The target was mitochondrial monothiol glutaredoxin-5 from Dikarya.

Target sequence: MFLPKFNPIRSFSPILRAKTLLRYQNRMYLSTEIRKAIEDAIESAPVVLFMKGTPEFPKCGFSRATIGLLGNQGVDPAKFAAYNVLEDPELREGIKEFSEWPTIPQLYVNKEFIGGCDVITSMARSGELADLLEEAQALVPEEEEETKDR

Starting minibinder sequence: PEWLRGPSPETFQIAAELFTLFYKMKMLAKEEPGNAPLYRKMYRQAMAAYKETIRIMRERRRAAGLQ

Folding the sequences together gives this model.
Amino acid sequence: MFLPKFNPIRSFSPILRAKTLLRYQNRMYLSTEIRKAIEDAIESAPVVLFMKGTPEFPKCGFSRATIGLLGNQGVDPAKFAAYNVLEDPELREGIKEFSEWPTIPQLYVNKEFIGGCDVITSMARSGELADLLEEAQALVPEEEEETKDR
Amino acid sequence: PEWLRGPSPETFQIAAELFTLFYKMKMLAKEEPGNAPLYRKMYRQAMAAYKETIRIMRERRRAAGLQ
């Protein structure tokens, strides 16, 4: 099994740093290597967030707000992965090209791009975010009989 | 927004902090395999608190006529 290049809370490999010069020549097209790495990241969990910073230490208000909304919806942490775009400029620009969405953060649920902070906030207000996350089985159960897992 | 605040801003903040704490425990278990059983135990012991916090927030949303 291949490990994803975009493990949560880790830097990109040195190979991706060496490709910075080639990025200037290919800025209109996402490289095959970066596209595959992004696809692997999106598949790493049912709920995936590309953000500035980490969930513990967000580096922008939009990323902080999005983490707060996910926590308030009751997202199961075992179903969640975050990727810090500040650790790799190729990831930061690549995810914008991949999604055709110009801003960070970006939320994916079951491999589908959902939106950025404004969209997620609107969906939270309307109840659509809760419905989406429940359908994805990504929420902690609301009512659950006591289990033997103590 | 009112649906975010519920009965108190503290409940909102507690849920967010518990969510990020659990994510941190998951990452530590991967980074420190020798301590993974400890981090998984801490994760399980704290999960009941997270679920209860979320249950309370969901009940307060319903009482306020929100979803």
């Amino acid at each position: 099994m291949f490990l994803p290049k975009f493990n949560p809370i880790r830097s990109f490999s040195p190979i991706l740093r060496a490709k910075t010069l080639l990025r200037y020549q290919n800025r209109m097209y996402l490289s095959t290597e970066i596209r595959k790495a992004i696809e692997d990241a999106i598949e790493s969990a049912p709920v995936v967030l590309f953000m500035k910073g980490t969930p513990e230490f967000p580096k922008c208000g939009f990323s902080r707000a999005t983490i707060g909304l996910l926590g308030n919806q009751g997202v199961d942490p075992a179903k969640f992965a975050a990727y810090n775009v500040l650790e790799d400029p190729e990831l930061r620009e690549g995810i914008k090209e991949f999604s055709e969405w110009p801003t960070i953060p970006q939320l994916y649920v079951n491999k589908e791009f959902i939106g950025g902070c404004d969209v997620i906030t609107s969906m939270a207000r309307s109840g659509e975010l809760a419905d989406l996350l429940e359908e994805a089985q990504a929420l902690v159960p609301e009512e659950e009989e006591e289990t033997k897992d103590r | 927004p009112e649906w975010l605040r519920g009965p108190s801003p503290e409940t909102f903040q507690i849920a967010a902090e518990l969510f990020t704490l659990f994510y941190k425990m998951k990452m530590l278990a991967k980074e420190e395999p020798g301590n993974a059983p400890l981090y998984r135990k801490m994760y399980r012991q704290a999960m009941a608190a997270y679920k209860e916090t979320i249950r309370i927030m969901r009940e307060r949303r319903r009482a306020a006529g929100l979803q």

All structures and outcomes described here came from computation, and no affinity was measured.

The first variant made the edits A16I and F19L in helix 1 of the starting design, which served as the initial template. That design had no reliable pose, so its Ala16 and Phe19 had no assignable contacts. For this variant, the predicted affinity declined. A larger branched side chain at 16 and an aliphatic one at 19 left the placement unresolved.

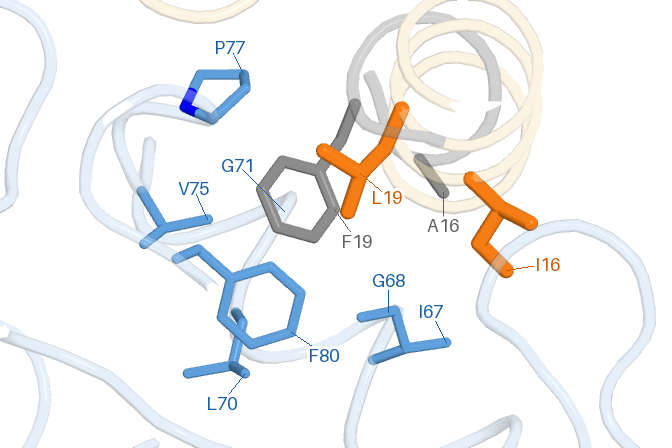
A16I and F19L near target Ile67, Gly68, Gly71 and Phe80, with old side chains in gray, new ones in orange and target residues in blue. Throughout, dashed lines are the polar contacts of just the one model drawn; some don't hold up in repeat predictions, and the text doesn't count them.

F19N and M57Q put polar amides in place of two hydrophobic residues, one on each binder helix and neither with known partners. After these edits, the binder was predicted to lose affinity relative to the template. Less nonpolar surface to bury may have mattered, but there was still no dependable pose to consult.

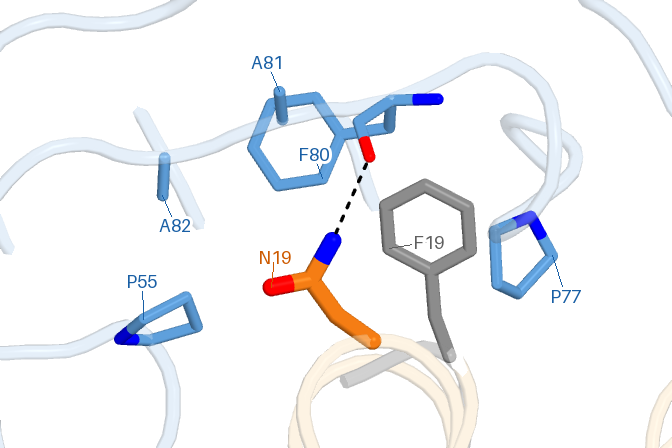
F19N near target Pro55, Pro77 and Phe80, with the old binder laid onto the new pose.

A15M and F19W enlarged two helix 1 residues whose contacts were likewise undefined. They left the design a weaker predicted binder. Its position on the target remained uncertain, so neither the methionine nor the indole ring could be blamed.

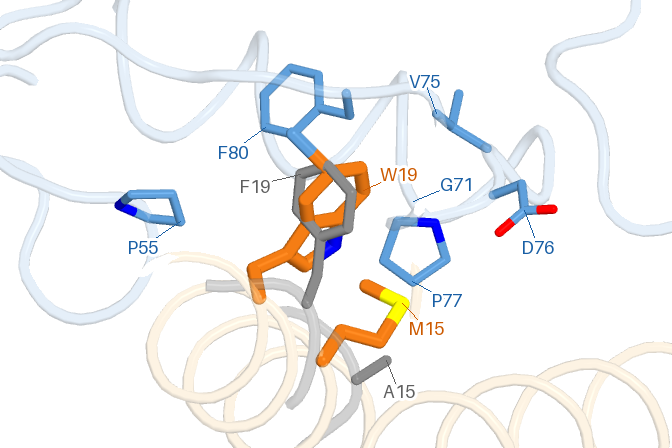
A15M and F19W near target Gly71, Val75, Pro77 and Phe80, with the old binder superimposed on the new pose.

P1D and F19R introduced charges at the binder's N-terminal proline and at its Phe19, again without established contacts. The computed affinity declined. No trustworthy pose emerged to explain why, and the starting design remained the template.

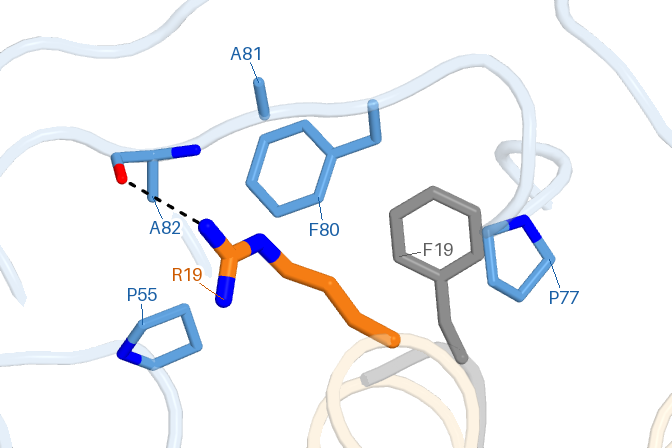
F19R near target Pro55, Pro77 and Phe80, with the old binder overlaid on the new pose.

F12L and A16V changed two residues a turn apart on helix 1, neither yet placed against the target. After these edits, the binder showed a large predicted gain in affinity, and this variant became the template. It adopted a well-defined pose, with binder Leu12 against target Asn72 and binder Val16 over target Gly68. Glycine leaves a shallow hollow on a helix, which valine plausibly filled better than alanine, while leucine may have fitted more easily than a rigid ring. Neither edit was tested alone.

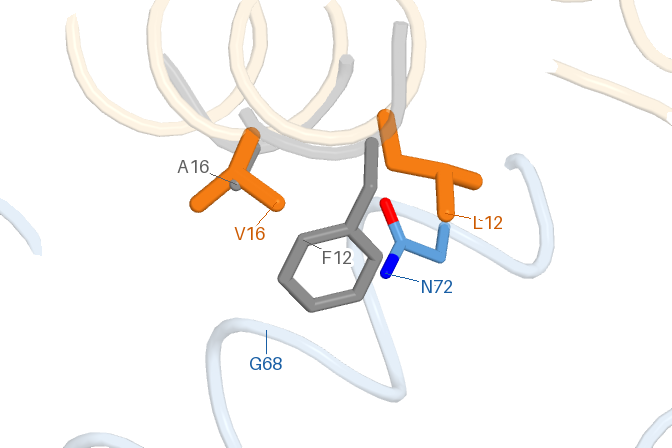
F12L and A16V beside target Gly68 and Asn72.

M57V shortened a helix 2 residue that only grazed target Asn72. The edit made the design a stronger predicted binder and was carried into the template. Binder Val57 was just as marginal a contact, and binder Arg58 lost a hydrogen bond to the backbone of target Pro141, so the contacts did not explain the gain.

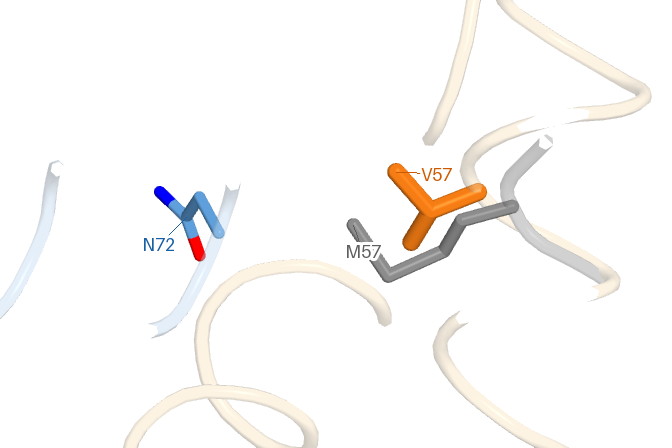
M57V beside target Asn72.

F19R and Y50W replaced two aromatic residues. Binder Phe19 had rested on target Gly71, Val75, Pro77 and Phe80. Binder Tyr50 had hydrogen-bonded to the backbone of target Gly71 and Val75 while lying against Gly74, Val75, Pro77 and Val140. For this variant, the predicted affinity fell sharply. The pose could no longer be assigned. Arginine probably suited the nonpolar patch poorly, and tryptophan was bulkier than tyrosine and lacked its hydroxyl; either could have been responsible.

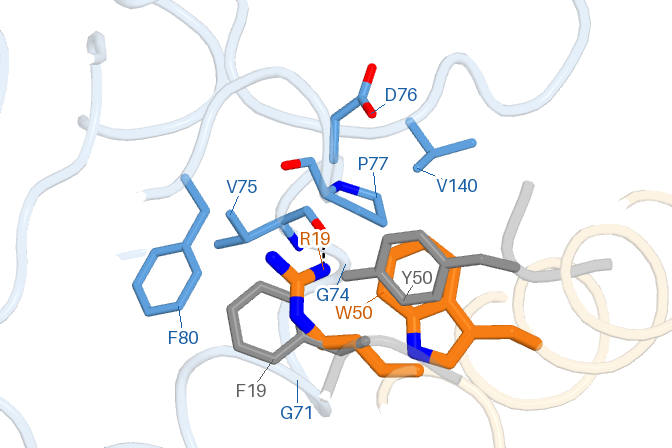
F19R and Y50W among target Gly71, Gly74, Val75, Pro77, Phe80 and Val140.

K24R and I54V altered binder Lys24, which formed a salt bridge with target Glu56, and binder Ile54, which touched target Gly74 and Val140. After these edits, the modelled affinity dropped below the template's. Both new residues kept the same partners, salt bridge included. The shorter valine may have packed less fully, but the contacts gave no clear cause.

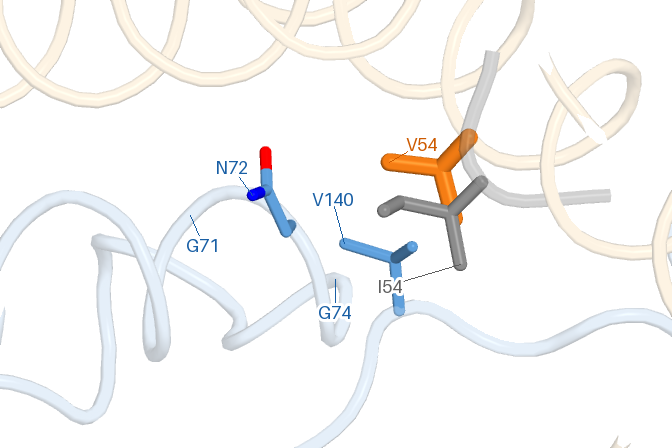
I54V near target Gly71, Asn72, Gly74 and Val140.

A15E put a carboxylate where binder Ala15 had just brushed target Gly71 and Asn72. It left the design a weaker binder in the prediction. The glutamate hydrogen-bonded to target Asn72, but the pose shifted. Binder Val16 and Lys24 gained contacts with target Asn72 and Phe57, respectively, while binder Leu12 left target Asn72, binder Phe22 left target Ala78, and binder Tyr23 lost its hydrogen bond to the backbone of target Ala82. Making room for the longer side chain apparently cost more than its new bond returned.

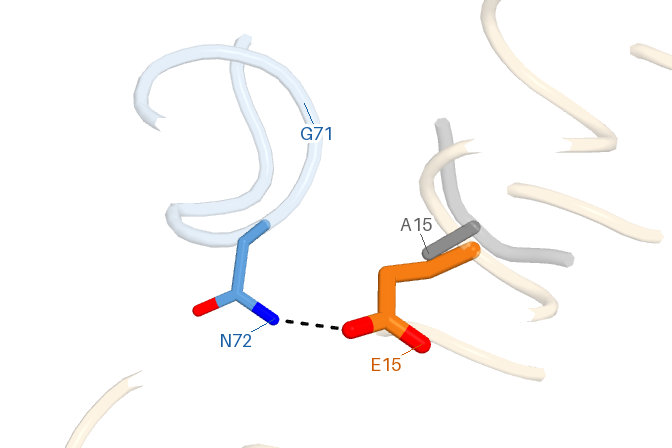
A15E beside target Gly71 and Asn72.

L12E and M25L changed binder Leu12, which lay against target Asn72, and binder Met25, which had no persistent target contact. The predicted affinity held about steady, and the template was kept. The glutamate still leaned on target Asn72, suggesting that this contact did not require a hydrophobic residue. Gains and losses elsewhere may have balanced: binder Phe19, for example, traded target Pro77 for Leu70.

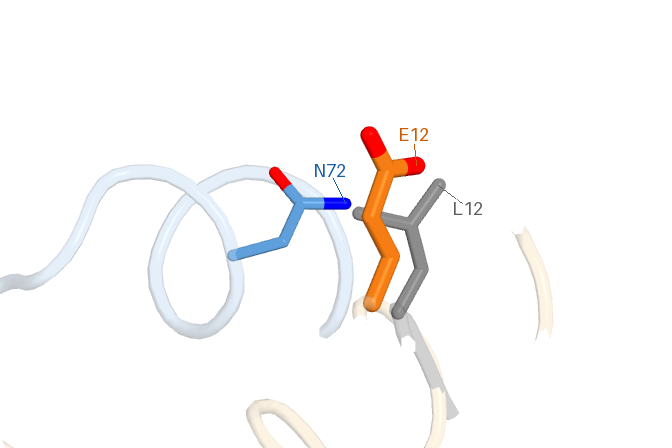
L12E beside target Asn72.

T20R and Y50F replaced binder Thr20, which touched target Pro55 and Glu56, and removed the hydroxyl of binder Tyr50, the residue bonded to the backbone of target Gly71 and Val75. After these edits, the binder showed a computed loss of affinity. The arginine hydrogen-bonded to the backbone of target Pro55 and Glu56 and reached Ile67, but the phenylalanine made none of tyrosine's hydrogen bonds, and the pose moved. The hydroxyl may have helped position helix 2, though its effect was not isolated.

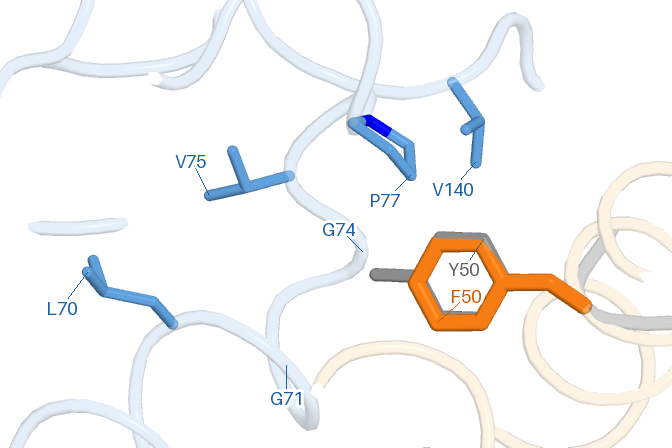
Y50F among target Gly71, Gly74, Val75, Pro77 and Val140.

R58W and R62N removed two positive charges from helix 2. Binder Arg58 had lain along target Val140 and hydrogen-bonded to its backbone, and binder Arg62 had formed a salt bridge with target Glu142. The edits left a much weaker predicted binder. Neither new residue held a lasting contact, and the binder took a different pose. The arginines had probably tethered it to the start of the target's acidic tail.

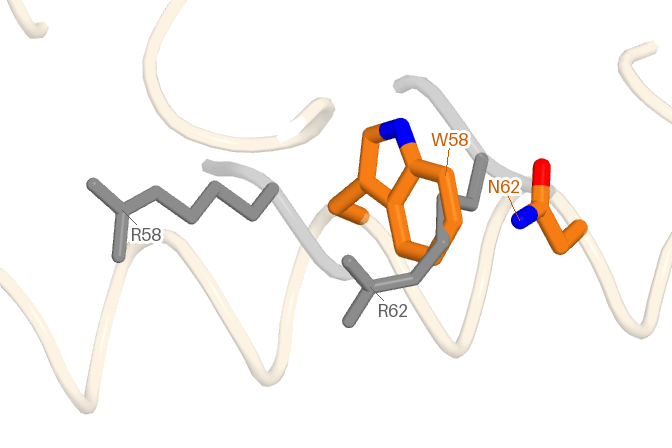
R58W and R62N, with the old binder laid onto the new pose and no target residue close enough to draw.

F19M and I54V changed the binder ring lying on target Gly71, Val75, Pro77 and Phe80, and the isoleucine against target Gly74 and Val140. For this variant, the expected affinity declined steeply. No reliable pose remained. Since I54V had preserved its contacts when paired with K24R, suspicion fell mainly on F19M: a flexible chain, although hydrophobic, may have been a poor substitute for a flat ring.

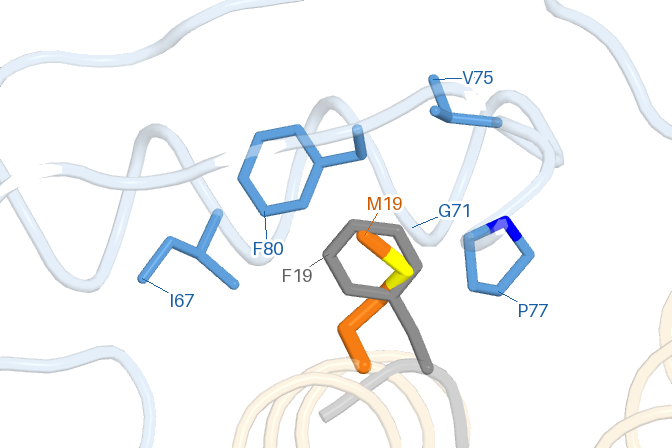
F19M among target Ile67, Gly71, Val75, Pro77 and Phe80.

A15L added hydrophobic bulk to the binder alanine that skimmed target Gly71 and Asn72. After the edit, the binder showed a large predicted loss of affinity. The leucine met target Asn72, and in a shifted pose binder Lys24 and Met27 reached target Phe57. However, binder Tyr23 lost both its packing and its hydrogen bond with target Ala82, and binder Phe22 left target Ala78. The resemblance to A15E suggested that position 15 was short of space, whatever the polarity.

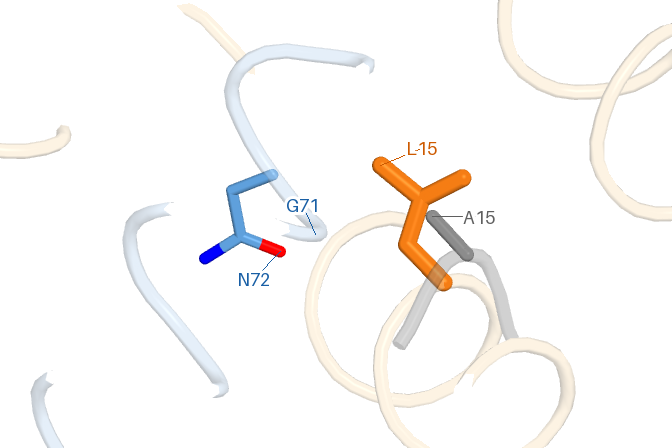
A15L beside target Gly71 and Asn72.

I54R and V57L enlarged binder Ile54, against target Gly74 and Val140, and binder Val57, at the fringe of target Asn72. They left the design a far weaker binder in the model. The arginine kept isoleucine's partners, reached target Leu139, formed a salt bridge with target Glu134 and bonded to the backbone of target Val140. Yet the pose shifted, binder Arg58 lost its own bond to that backbone, and binder Arg62 lost its salt bridge with target Glu142. The new arginine may have displaced more useful interactions, though the leucine could also have contributed.

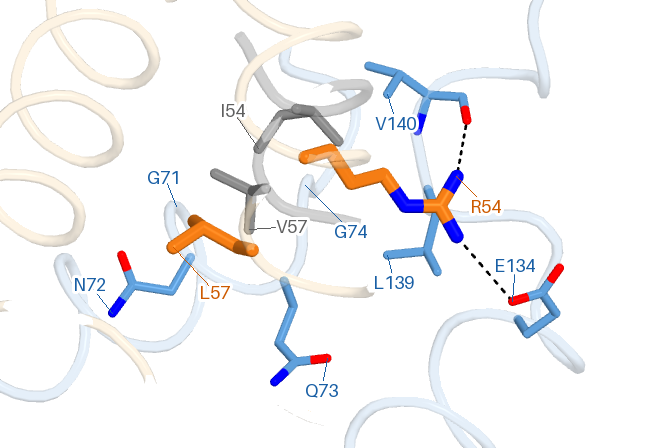
I54R and V57L near target Asn72, Gly74, Glu134, Leu139 and Val140.

E17D and F22A shortened binder Glu17, which had no consistent target partner, and binder Phe22, which touched target Pro77 and Ala78. For this variant, the predicted affinity improved, and both edits joined the template. Binder Ala22 kept only the contact with target Pro77, while binder Ile54 gained one with target Asn72. Removing the ring may have let the helices settle more favorably, but a contribution from E17D could not be excluded.

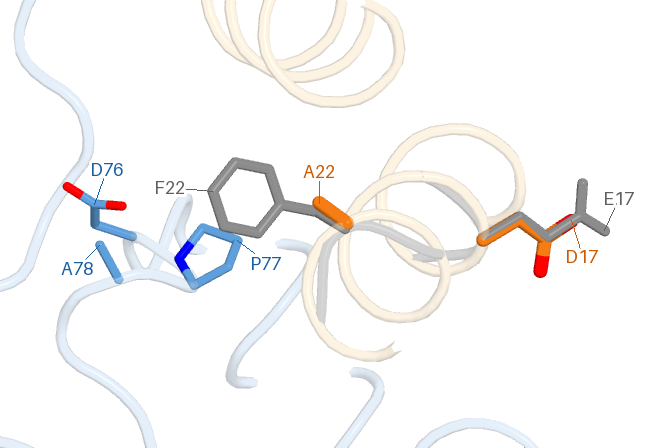
E17D and F22A with target Asp76, Pro77 and Ala78.

K51L and I54M changed binder Lys51, against target Val140, and binder Ile54, against target Asn72, Gly74 and Val140. After these edits, the predicted affinity was about level with that of the template, which was retained. The leucine added target Pro141 and the methionine added target Gln73, to which the backbone of binder Gln67 also hydrogen-bonded. Both positions seemed to tolerate these nonpolar replacements, but the extra contacts brought no evident benefit.

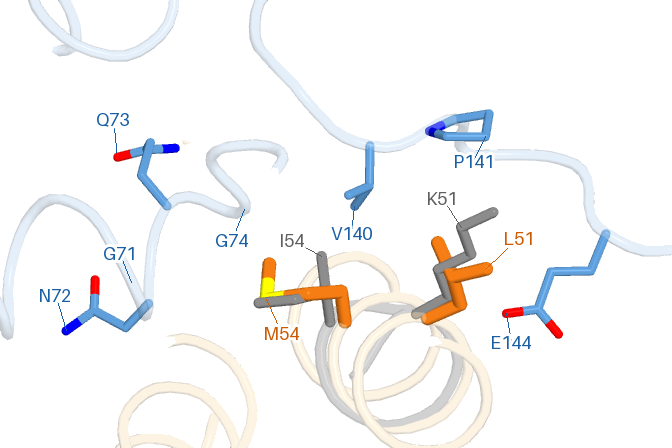
K51L and I54M near target Asn72, Gln73, Gly74, Val140 and Pro141.

The best design overall carried F12L, A16V, E17D, F22A and M57V. It ranked far above the start and had a confidently predicted interface.

Final sequence: PEWLRGPSPETLQIAVDLFTLAYKMKMLAKEEPGNAPLYRKMYRQAMAAYKETIRIVRERRRAAGLQ

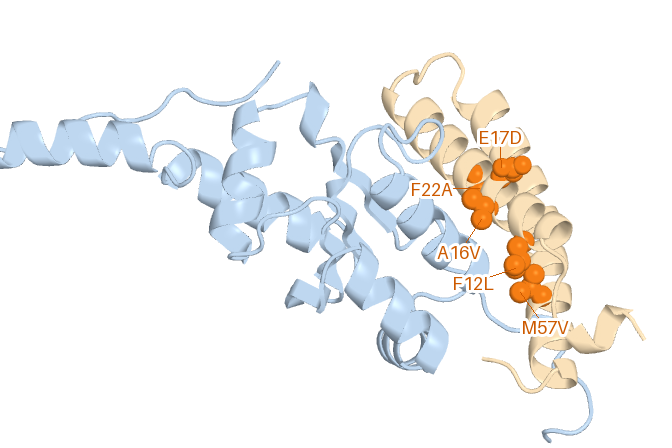
The final complex, with the target in pale blue, the binder in pale orange and side chains that differ from the start as orange spheres.

The predictions favored a binder that laid aromatic side chains over the target's stretch from Gly71 to Ala82 and hydrogen-bonded to its exposed backbone. Binder Phe19 covered the nonpolar patch, and every variant replacing it ranked lower, though each carried a second edit. Binder Tyr23 and Tyr50 combined ring packing with backbone hydrogen bonds, and binder Lys26 and Arg61 added further bonds to the backbone.

Around that core, the predictions favored compact binder residues: valine at 16 over target Gly68, alanine at 15 and 22, valine at 57, and isoleucine or methionine at 54. Position 12 accepted leucine or glutamate. At the edges they favored positive side chains, with binder Lys24 paired to target Glu56, and binder Arg58 and Arg62 holding target Val140 and Glu142. They argued against enlarging position 15, replacing the aromatics at 19 and 50, removing the arginines at 58 and 62, or adding a long charged side chain whose new bonds came at the expense of the existing pose.